Substitutions in a nanobody directed at a Rufibacter DUF1795 domain-containing protein

The site on this DUF1795 domain-containing protein from Rufibacter posed a mixed chemical problem. Aromatic and aliphatic side chains on a helix and the nearby strands lay among charged and polar groups, so a binder had to cover a greasy surface without stranding its polar neighbors. No binding was measured for this work, and every structure and effect is a prediction.

Target sequence: MNRTYLIALLVPFLFAFAPPKLKKVTVAKNVALSIPQNFEVMPDDGIAREYPAARKPLGIYTSPDGQIDISVNQRESTFPANDLDMLLPFYKASIQRMFTEVQFLKEEKQKINGRDFLVYEFVSTVRDERSTRSLAPVRKYTLIQYTFLKGQMVIFSFNAPAQLQNQWQETARAVMATASVK

Starting nanobody sequence: QVQLVESGGGSVQAGGSLRLSCAASGQTSNLAVMGWFRQAPGKEREGVAALDPLGGSTYYADSVKGRFTVSLDNAKNTVYLQMNSLKPEDTALYYCAAVQSRSPTYSLDDFLDYWGQGTQVTVSA

Backbone model:
């Protein structure tokens, strides 16, 4: 007279890295995101060295050790704001051609805070085949997302060395989930 | 640094065919995607067809699948749009568009987009 009920097993607790505390930054009147509290605005002289003046980002933030970058840019675009399905292969192909190799982890349309984004997450490799003194290939982890306004494109990018992907991947996804374009 | 020139537009009766061409000139080595958009009177511009010149992948709007074919002649840097079984609803100004990727930089937001002047397609009932 003993009824044995199989109780659903407790889902194994995965060891998740605690995400860092994030702080909100207002990048422009209509553009914001949350970044790790210890990230700093990149100094002007660093910006000048790394970006052509015509391509200066709207905001760029870096980890204290300088290895992780978060950038926000806004630029003109004449592509239709509501035609993201057509644009998904456009920007995938564009990313693939920027590097020697690209391994995509994510390529999708995603709604973030009420706005549709094209989202790409990937590991890239750049090899310099022109020099007999070539260094080891440069490998990076990137999470980048694009959204479109009438006449404008807003771009959010998180970049890390590929060897730091496991350490930063959850943080990158958390940062990008806070992106706001109004 | 890239110029796009469309040709091949014109007037046809419903059920007819037209072939549009888009010739790319200038520094075309980094073109990532070429495609066709259209804008009908009183409507927003919409995507029609696109292709990746390197990988050969193609993409079509649902409204034109099975009727339109995009193709590429790499030797001429020319993309084509073959339009069959044309309907009055296909009447629009057709634009060629391209996206050029820059070399790797610290920022992946450095794309260049190019548009042609457009070529008119008119389909009468």
């Amino acid at each position: 007279m003993n009824r044995t009920y199989l109780i659903a097993l407790l889902v194994p607790f995965l060891f998740a890295f605690a995400p860092p505390k994030l702080k909100k930054v207002t990048v422009a009147k209509n553009v914001a995101l949350s970044i790790p509290q210890n990230f700093e605005v990149m100094p002007d002289d660093g910006i000048a060295r790394e970006y052509p003046a015509a391509r200066k980002p709207l905001g760029i933030y870096t980890s204290p050790d300088g290895q992780i970058d978060i950038s926000v840019n806004q630029r003109e675009s004449t592509f239709p704001a509501n035609d993201l399905d057509m644009l998904l292969p456009f920007y995938k192909a564009s990313i693939q051609r920027m590097f020697t190799e690209v391994q995509f982890l994510k390529e999708e349309k995603q709604k973030i805070n009420g706005r549709d984004f094209l989202v790409y997450e990937f590991v890239s490799t750049v090899r310099d085949e022109r020099s007999t003194r070539s260094l080891a290939p440069v490998r990076k982890y990137t999470l980048i997302q694009y959204t479109f306004l009438k006449g404008q494109m807003v771009i959010f990018s998180f970049n890390a060395p590929a060897q730091l992907q496991n350490q930063w991947q959850e943080t990158a996804r958390a940062v990008m989930a806070t992106a706001s374009v109004k | 640094q890239v110029q796009l020139v469309e040709s091949g537009g014109g007037s046809v009766q419903a059920g007819g065919s037209l072939r549009l061409s888009c010739a790319a000139s200038g520094q075309t080595s980094n073109l990532a995607v070429m495609g066709w958009f259209r804008q009908a009177p009183g409507k927003e511009r919409e995507g029609v067809a696109a292709l990746d010149p390197l990988g050969g992948s193609t993409y079509y709007a649902d409204s034109v699948k099975g009727r339109f074919t995009v193709s590429l002649d790499n030797a001429k840097n020319t993309v084509y749009l073959q339009m069959n079984s044309l309907k009055p609803e296909d009447t629009a100004l057709y634009y060629c568009a391209a996206v050029q990727s820059r070399s790797p930089t610290y920022s992946l937001d450095d794309f260049l987009d190019y548009w042609g002047q457009g070529t008119q397609v008119t389909v009468s009932a």

Residues were numbered sequentially along each chain, not by an antibody scheme. All substitutions were in the binder, and each mutant was built from and compared with the best design up to that point, called the working design.

The first mutant was Ser107His + Asp109Tyr, both in CDR3. Ser107 had rested on target Tyr51, while Asp109 had contacted target Asn73 and Ile155, hydrogen bonding to Asn73 and, through the backbone, to Arg75. The predicted result was improved binding, and this mutant became the working design. His107 stayed on target Tyr51, and Tyr109 lay against target Tyr51, Asn73 and Ile155 without the earlier hydrogen bonds. A ring may have suited this partly nonpolar surface better than a carboxylate, although neither substitution was tested alone.

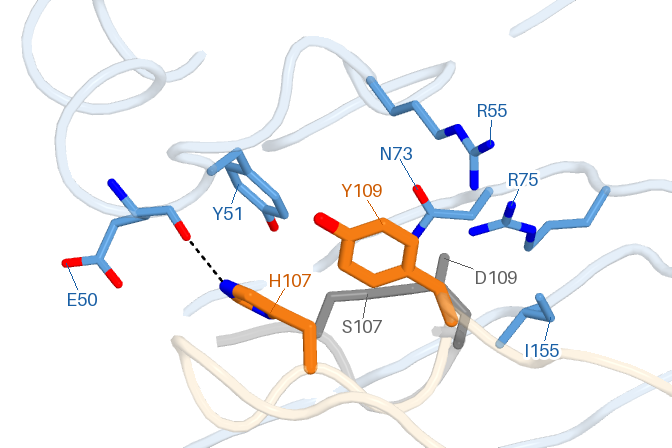
Asp109Tyr and Ser107His are shown near target Tyr51, Asn73, Arg75 and Ile155, with old side chains in gray, new ones in orange and target residues in blue. These views use one predicted model apiece and draw its polar contacts as dashes; some don't hold up in repeat predictions, and the text doesn't count them.

In Asp52Glu + Tyr59Leu + Val99Tyr, CDR2 residue Asp52 had formed a salt bridge with target Lys92, and Tyr59, also in CDR2, had covered target Asp85 and Met86. Val99 in CDR3 had sat among target Phe79, Phe90 and Tyr91. The combination was predicted to be detrimental to binding and was dropped. Glu52 found no stable partner, Leu59 kept only target Met86, and Tyr99 lost target Phe90. The tyrosine may have been too large for that aromatic cluster, but all three positions lost contact.

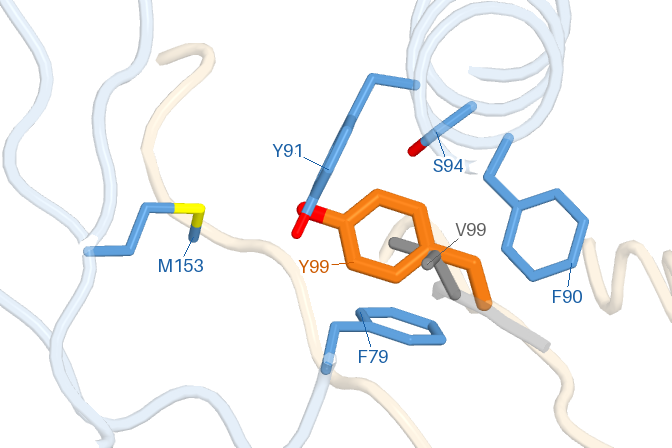
Val99Tyr is shown beside target Phe79, Phe90 and Tyr91.

Ser101Val + Leu108Pro altered two CDR3 residues that had touched target Met98, with Leu108 also reaching target Phe99 and Phe122. With these substitutions, the modeled binder gripped the target less well, and they were not kept. Val101 added contact with target Arg97, but Pro108 only grazed Met98. Withdrawal of the leucine from this hydrophobic patch was a plausible cause.

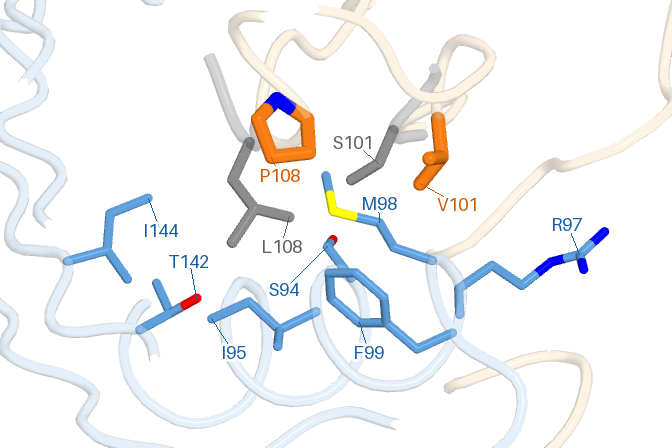
Leu108Pro and Ser101Val are shown near target Arg97, Met98 and Phe99.

Leu51Phe + Tyr109Phe + Asp113Leu came next. Leu51 in CDR2 had brushed target Pro89, Tyr109 had contacted target Tyr51, Asn73 and Ile155, and Asp113 in CDR3 had touched target Phe79 and hydrogen bonded to the backbone of Thr78. Modeling suggested that the binder lost affinity, so the working design stood. The pose shifted, with Phe109 moving to the patch around target Met98, Phe99 and Phe122. Phe51 made no lasting contact, and Leu113 packed without the hydrogen bond. The tyrosine hydroxyl may have helped keep the ring at its more polar location.

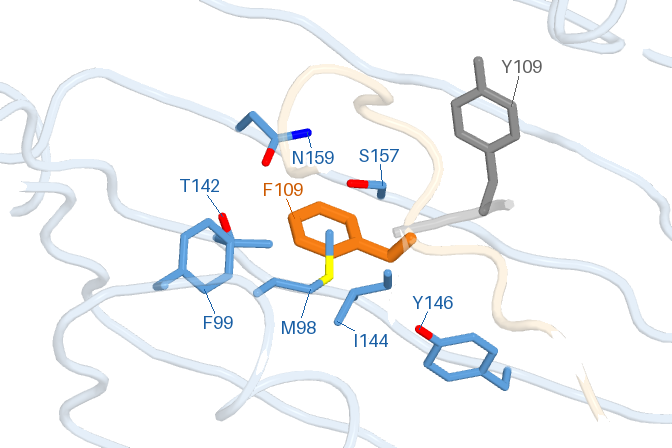
Tyr109Phe is shown with target Met98, Phe99, Ile144 and Tyr146.

In Leu54Trp + Ser101Thr + Leu108Arg, CDR2 residue Leu54 had leaned on target Gln96, Ser101 on target Met98, and Leu108 on the hydrophobic patch. The prediction was much poorer binding, and the mutant was discarded. Trp54 met target Arg97 and Thr101 stayed on Met98. Arg108 left the patch to hydrogen bond with target Tyr51, and binder Tyr109 moved toward the vacancy, losing target Asn73. The patch probably could not accommodate a charge.

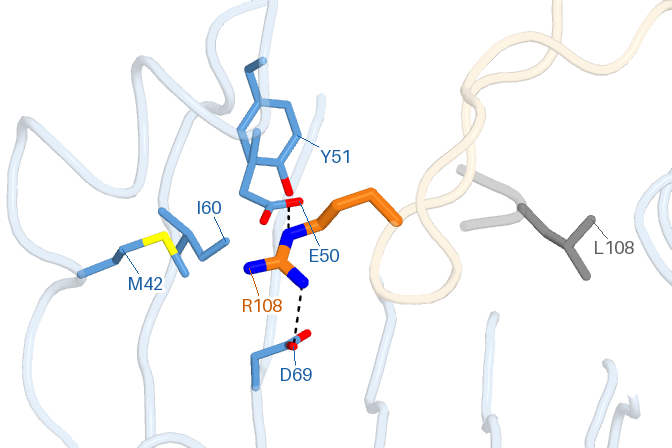
Leu108Arg is shown near target Glu50, Tyr51 and Ile60, with the old binder overlaid on the new pose.

Ala32Tyr + Asp52Gly + Leu108Asn replaced a CDR1 alanine lying on target Ala93, the aspartate paired with target Lys92, and the leucine in the patch. These changes were expected to harm binding and were not adopted. Tyr32 additionally reached target Arg97, Gly52 only skimmed Ala93, and Asn108 had no consistent contact. Binder Tyr109 again moved onto the patch, suggesting that a neutral polar side chain was also a poor replacement for leucine.

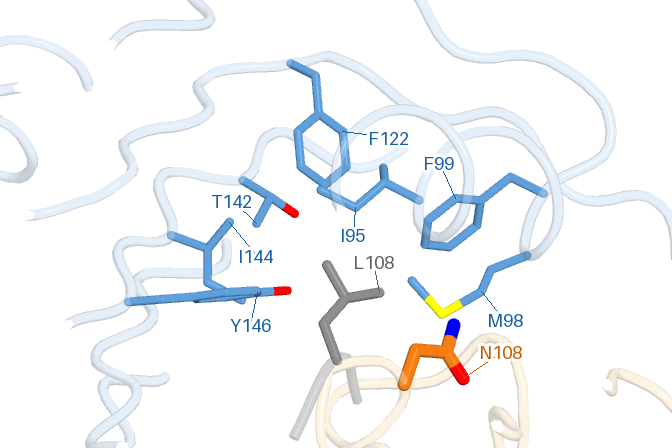
Leu108Asn is shown with target Met98, Phe99, Phe122 and Ile144.

Asp52Asn + Leu108Pro again changed the partner of target Lys92 and the leucine on target Met98, Phe99 and Phe122. The computed grip on the target was weaker, leaving the working design unchanged. Asn52 traded the salt bridge for contact with target Ala93 and a hydrogen bond to Gln96. Pro108 touched target Met98 and Phe122 but missed Phe99, so its short, rigid ring may have filled the patch incompletely.

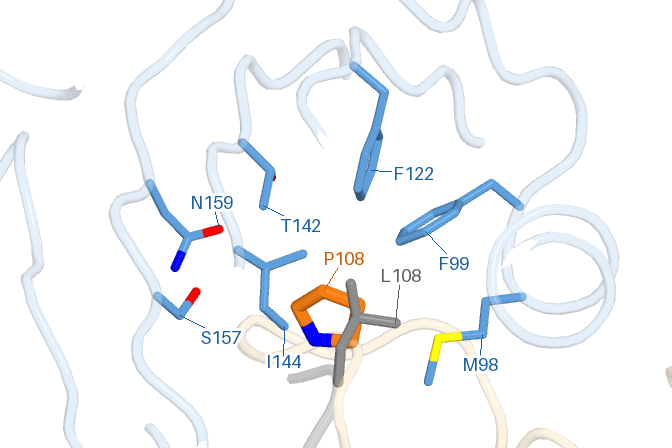
Leu108Pro is shown beside target Met98, Phe99 and Phe122.

In Gly35Ile + Thr105Glu, Gly35 in CDR1 had made slight contact with target Phe90, and Thr105 in CDR3 had rested on target Glu50. Modeling indicated a large loss of affinity, and the pair was rejected. No reliable binding arrangement emerged, so contacts could not explain the result. Crowding near target Phe90 and repulsion from target Glu50 were both possible.

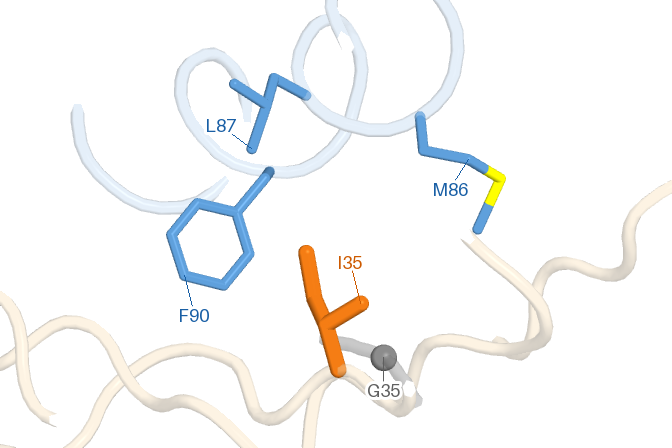
Gly35Ile is shown near target Met86, Leu87 and Phe90.

Asn30His + Tyr59Arg + Asp110Tyr spanned all three loops. Asn30 had touched target Arg97, Tyr59 had covered target Asp85 and Met86, and Asp110 had formed a salt bridge with target Arg55. Predicted binding was poorer, and the mutant was set aside. His30 lost contact, Arg59 lay on target Met86 and Pro89, and Tyr110 made only glancing contacts. Exchanging an ion pair for a loosely seated ring may have contributed.

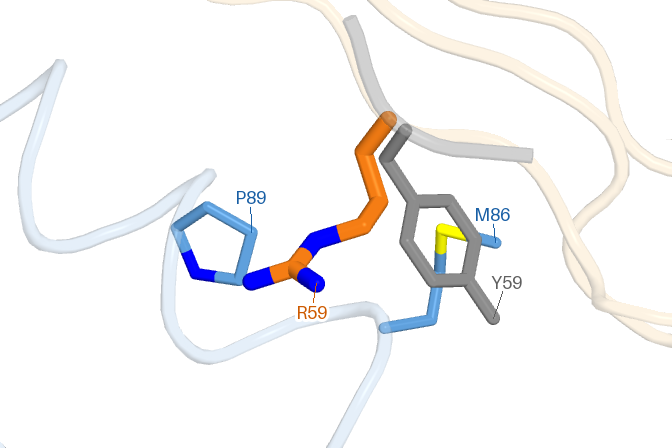
Tyr59Arg is shown with target Met86 and Pro89, with the old binder overlaid on the new pose.

In Asp52Asn + Leu54Arg + Val99Ile, the original residues had engaged target Lys92, target Gln96 and the aromatic cluster, respectively. The set was predicted to be beneficial and became the working design. Asn52 again hydrogen bonded to target Gln96, and Arg54 bonded to the backbone of target Gln96, Phe99 and Thr100. Arginine is well suited to the exposed carbonyls at the end of a helix. Ile99 kept target Phe79, Phe90 and Tyr91, perhaps fitting more snugly. Credit could not be divided, but the Lys92 salt bridge appeared dispensable, which pointed to Leu108Pro as the liability in its earlier pairing with Asp52Asn.

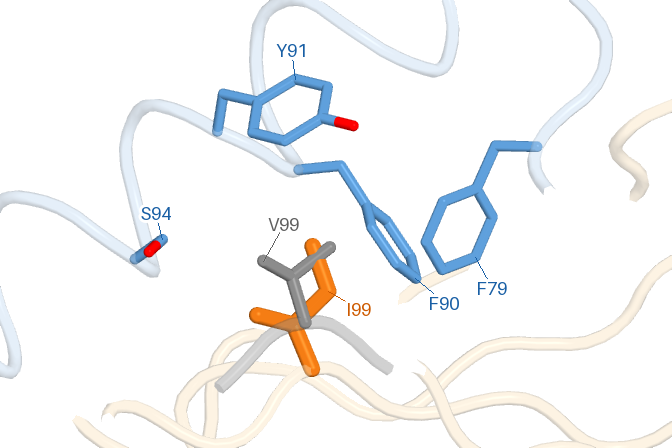
Val99Ile is shown among target Phe79, Phe90, Tyr91 and Ser94.

Pro53Thr + Thr105Ser changed a CDR2 and a CDR3 residue, neither of which then had a persistent target contact. The modeled binder gripped the target better, and both substitutions were carried forward. Thr53 only brushed target Arg97, and Ser105 remained out of contact. Binder Tyr109 gained a hydrogen bond to target Asn73, while binder Arg54 lost its bond to Thr100 and approached the like charge of Arg97. These contacts did not readily explain the gain, which may have reflected loop conformation.

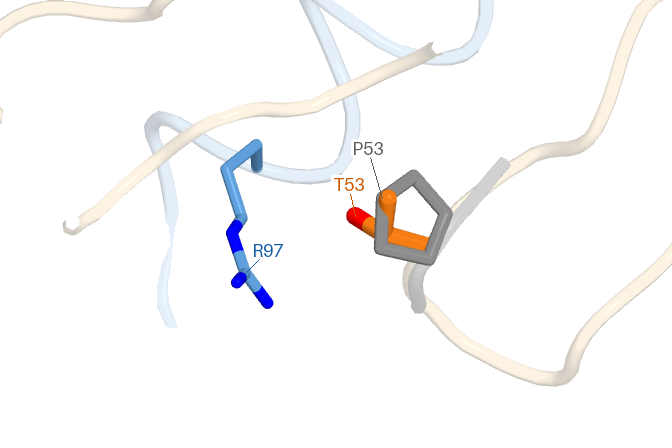
Pro53Thr is shown next to target Arg97.

Tyr106Ile + Leu108Pro + Asp113Ile lay wholly in CDR3. Tyr106 had grazed target Met98, and Leu108 had nestled against target Ile95, Met98, Phe99 and Ile144. Asp113 had formed a salt bridge with target Arg75 and hydrogen bonds with Thr78. Modeling suggested a sharp drop in affinity, and the working design was retained. The pose moved, Ile106 scarcely reached target Tyr51, Pro108 disengaged, and Ile113 kept only target Phe79. The loop thus seemed to have lost hydrophobic and polar attachments together.

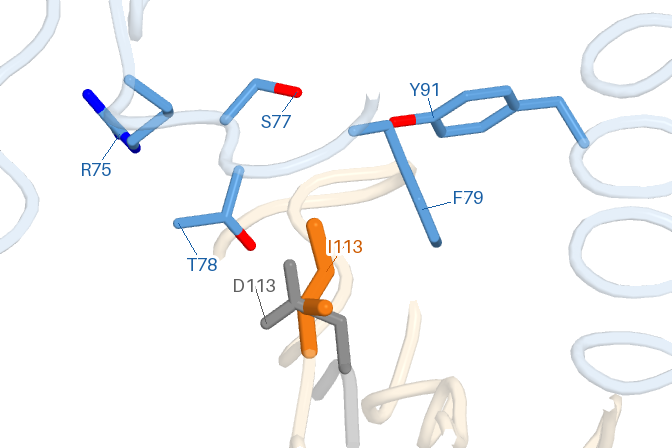
Asp113Ile is shown near target Arg75, Thr78 and Phe79.

Leu108Pro + Asp113Ile replaced the same leucine in the patch and the same aspartate at target Arg75 and Thr78, leaving binder Tyr106 intact. Binding was predicted to be far poorer, and the pair was not kept. Pro108 lay on target Asn73, away from the patch, and Ile113 again touched only Phe79. Tyr106Ile was therefore not needed for a large loss.

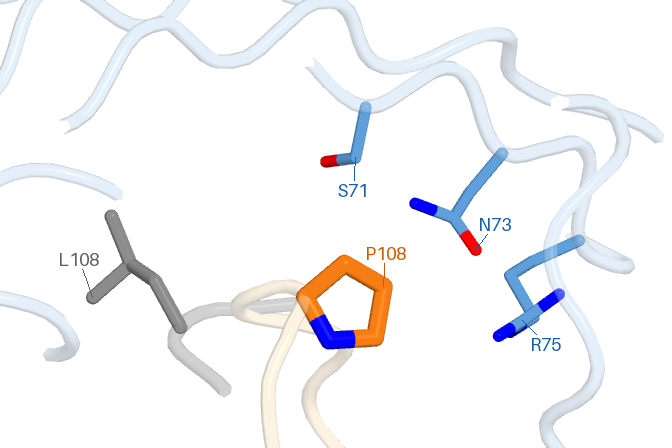
Leu108Pro is shown near target Ser71, Asn73 and Arg75, with the old binder overlaid on the new pose.

Ile99Arg + Leu108Phe + Tyr109Trp enlarged the residues on the aromatic cluster, on the hydrophobic patch, and on target Asn73 and Ile155. The combination was predicted to be strongly detrimental and was dropped. Arg99 lost target Phe90, Phe108 stayed on the patch but lost target Ile95 and Ile144, and Trp109 spread over the strands without the tyrosine's hydrogen bonds. Binder framework residues Phe37 and Gly47 also lost their contacts with target Met86 and Asp83, respectively. Excess bulk, or a charge in the cluster, may have disturbed the fit.

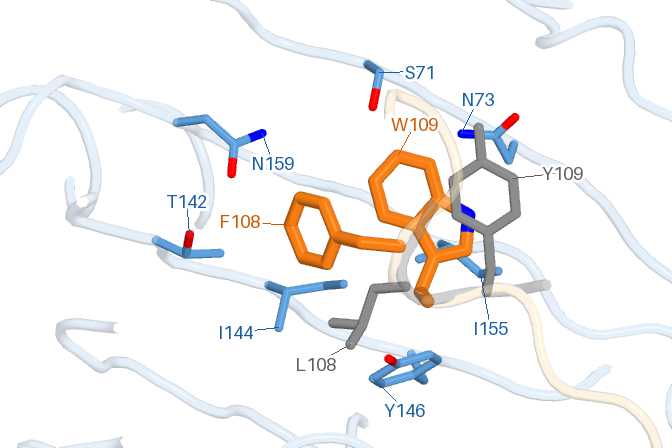
Tyr109Trp and Leu108Phe are shown with target Asn73, Ile144, Tyr146 and Ile155.

In Thr53Trp + Ile99Phe, Thr53 had lightly touched target Arg97, and Ile99 had packed against target Phe79, Phe90 and Tyr91. The predicted grip was much weaker, and the mutant was discarded. No dependable pose was obtained. As with tyrosine and arginine, a large residue at binder position 99 may have overfilled the cluster, although the tryptophan could also have been responsible.

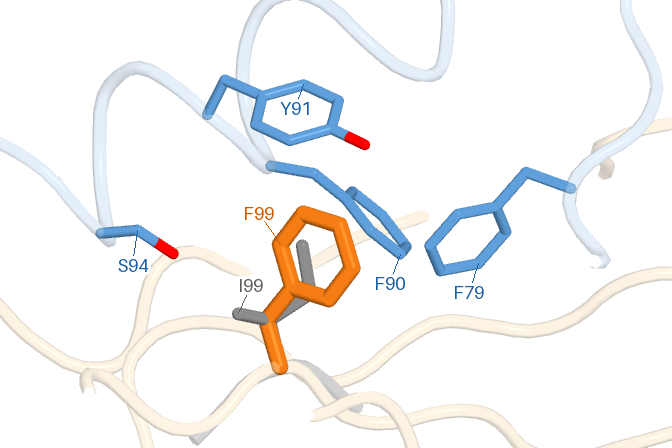
Ile99Phe is shown with target Phe79, Phe90 and Tyr91.

Ser101Val + Phe111Val altered CDR3. Ser101 had hydrogen bonded to target Ser94 and touched Arg97 and Met98, while Phe111 had packed against target Arg75, Tyr91 and Met153. Modeling suggested that the binder roughly retained its affinity, so the working design stayed. Val101 packed on target Ser94 instead of bonding to it, and Val111 kept only a backbone hydrogen bond to target Arg75. Either the lost contacts mattered little or new packing offset them.

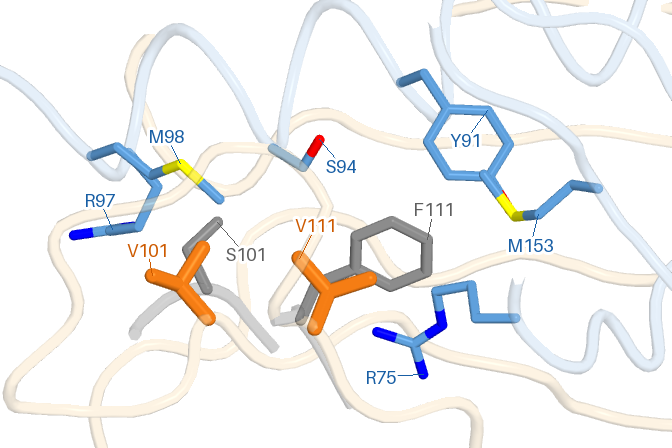
Phe111Val and Ser101Val are shown near target Arg75, Tyr91, Ser94 and Met98.

In Val33Ala + Asp113Ile, Val33 in CDR1 had touched target Phe90 and Ala93, and Asp113 had bonded to target Arg75 and Thr78. Predicted binding was essentially unaffected, and the mutant was not adopted. Ala33 kept target Phe90 and Ile113 kept Phe79. Since the aspartate's polar bonds were lost at little net cost, the earlier large losses with Asp113Ile probably arose mainly from Leu108Pro, alone or in combination with it.

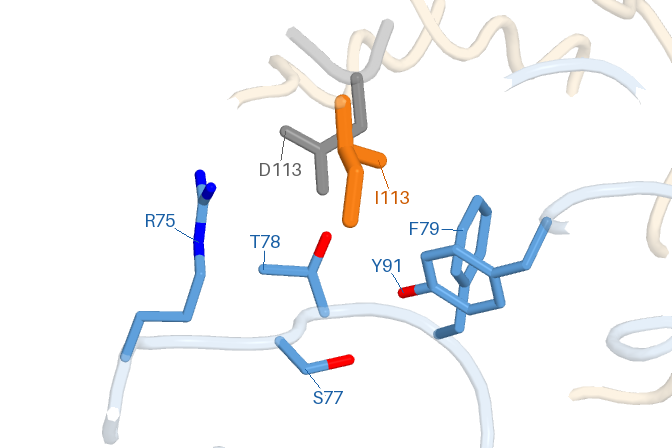
Asp113Ile is shown beside target Arg75, Thr78 and Phe79.

Ile99Ala + Pro104Asp replaced the isoleucine in the aromatic cluster and a CDR3 proline resting on target Val126. The pair was predicted to be neutral and was not carried forward. Ala99 kept target Phe79 and Phe90 but lost Tyr91, while Asp104 touched target Phe99 and formed a salt bridge with target Lys140. That ion pair may have compensated for thinner packing, including the loss of binder Leu108 contacts with target Met98 and Ile144.

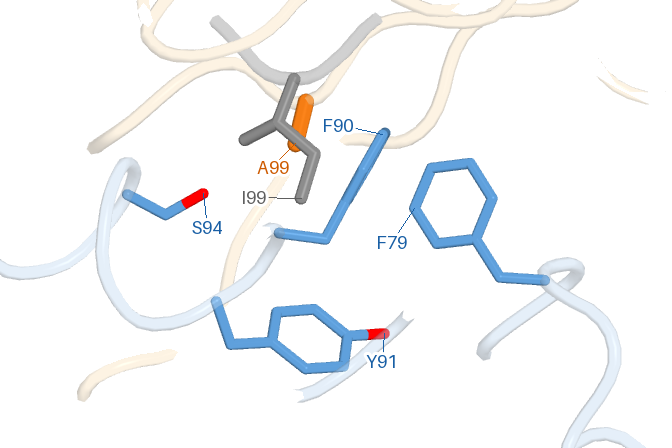
Ile99Ala is shown with target Phe79, Phe90 and Tyr91.

The best design overall carried Asp52Asn + Pro53Thr + Leu54Arg + Val99Ile + Thr105Ser + Ser107His + Asp109Tyr. It was predicted to bind far better than the starting nanobody, with a confidently modeled interface.

Final sequence: QVQLVESGGGSVQAGGSLRLSCAASGQTSNLAVMGWFRQAPGKEREGVAALNTRGGSTYYADSVKGRFTVSLDNAKNTVYLQMNSLKPEDTALYYCAAIQSRSPSYHLYDFLDYWGQGTQVTVSA

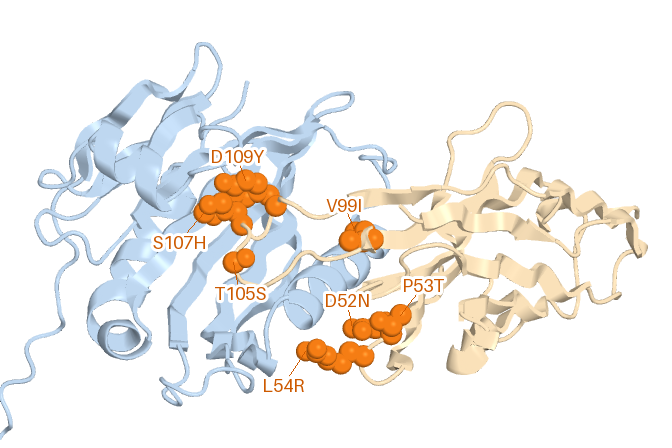
The final complex is shown with the target in pale blue, the binder in pale orange and the side chains that differ from the start as orange spheres.

The predictions favored two well-fitted hydrophobic anchors. One was leucine at binder position 108, against target Ile95, Met98, Phe99 and Ile144; every mutant with proline, asparagine, arginine or phenylalanine there fared worse. The other was a modest aliphatic residue at binder position 99, against target Phe79, Phe90 and Tyr91, where isoleucine accompanied a gain and alanine was tolerated. Binder framework residues Phe37 and Trp115 extended the packing around target Phe79.

Around these anchors, the predictions favored binder Tyr109 on target Asn73 and Ile155, His107 on target Tyr51, and Tyr59 on target Met86. They also favored hydrogen bond donors, binder Asn52 and Arg54, at the helix end near target Gln96. Binder positions 33, 101, 104, 111 and 113 appeared more permissive. Because substitutions always came in groups, these preferences remained inferences. The changes to avoid, by the same predictions, were replacing binder Leu108, placing a large or charged residue at position 99, and, less certainly, adding bulk at positions 35 or 53 or removing the charge of Asp110.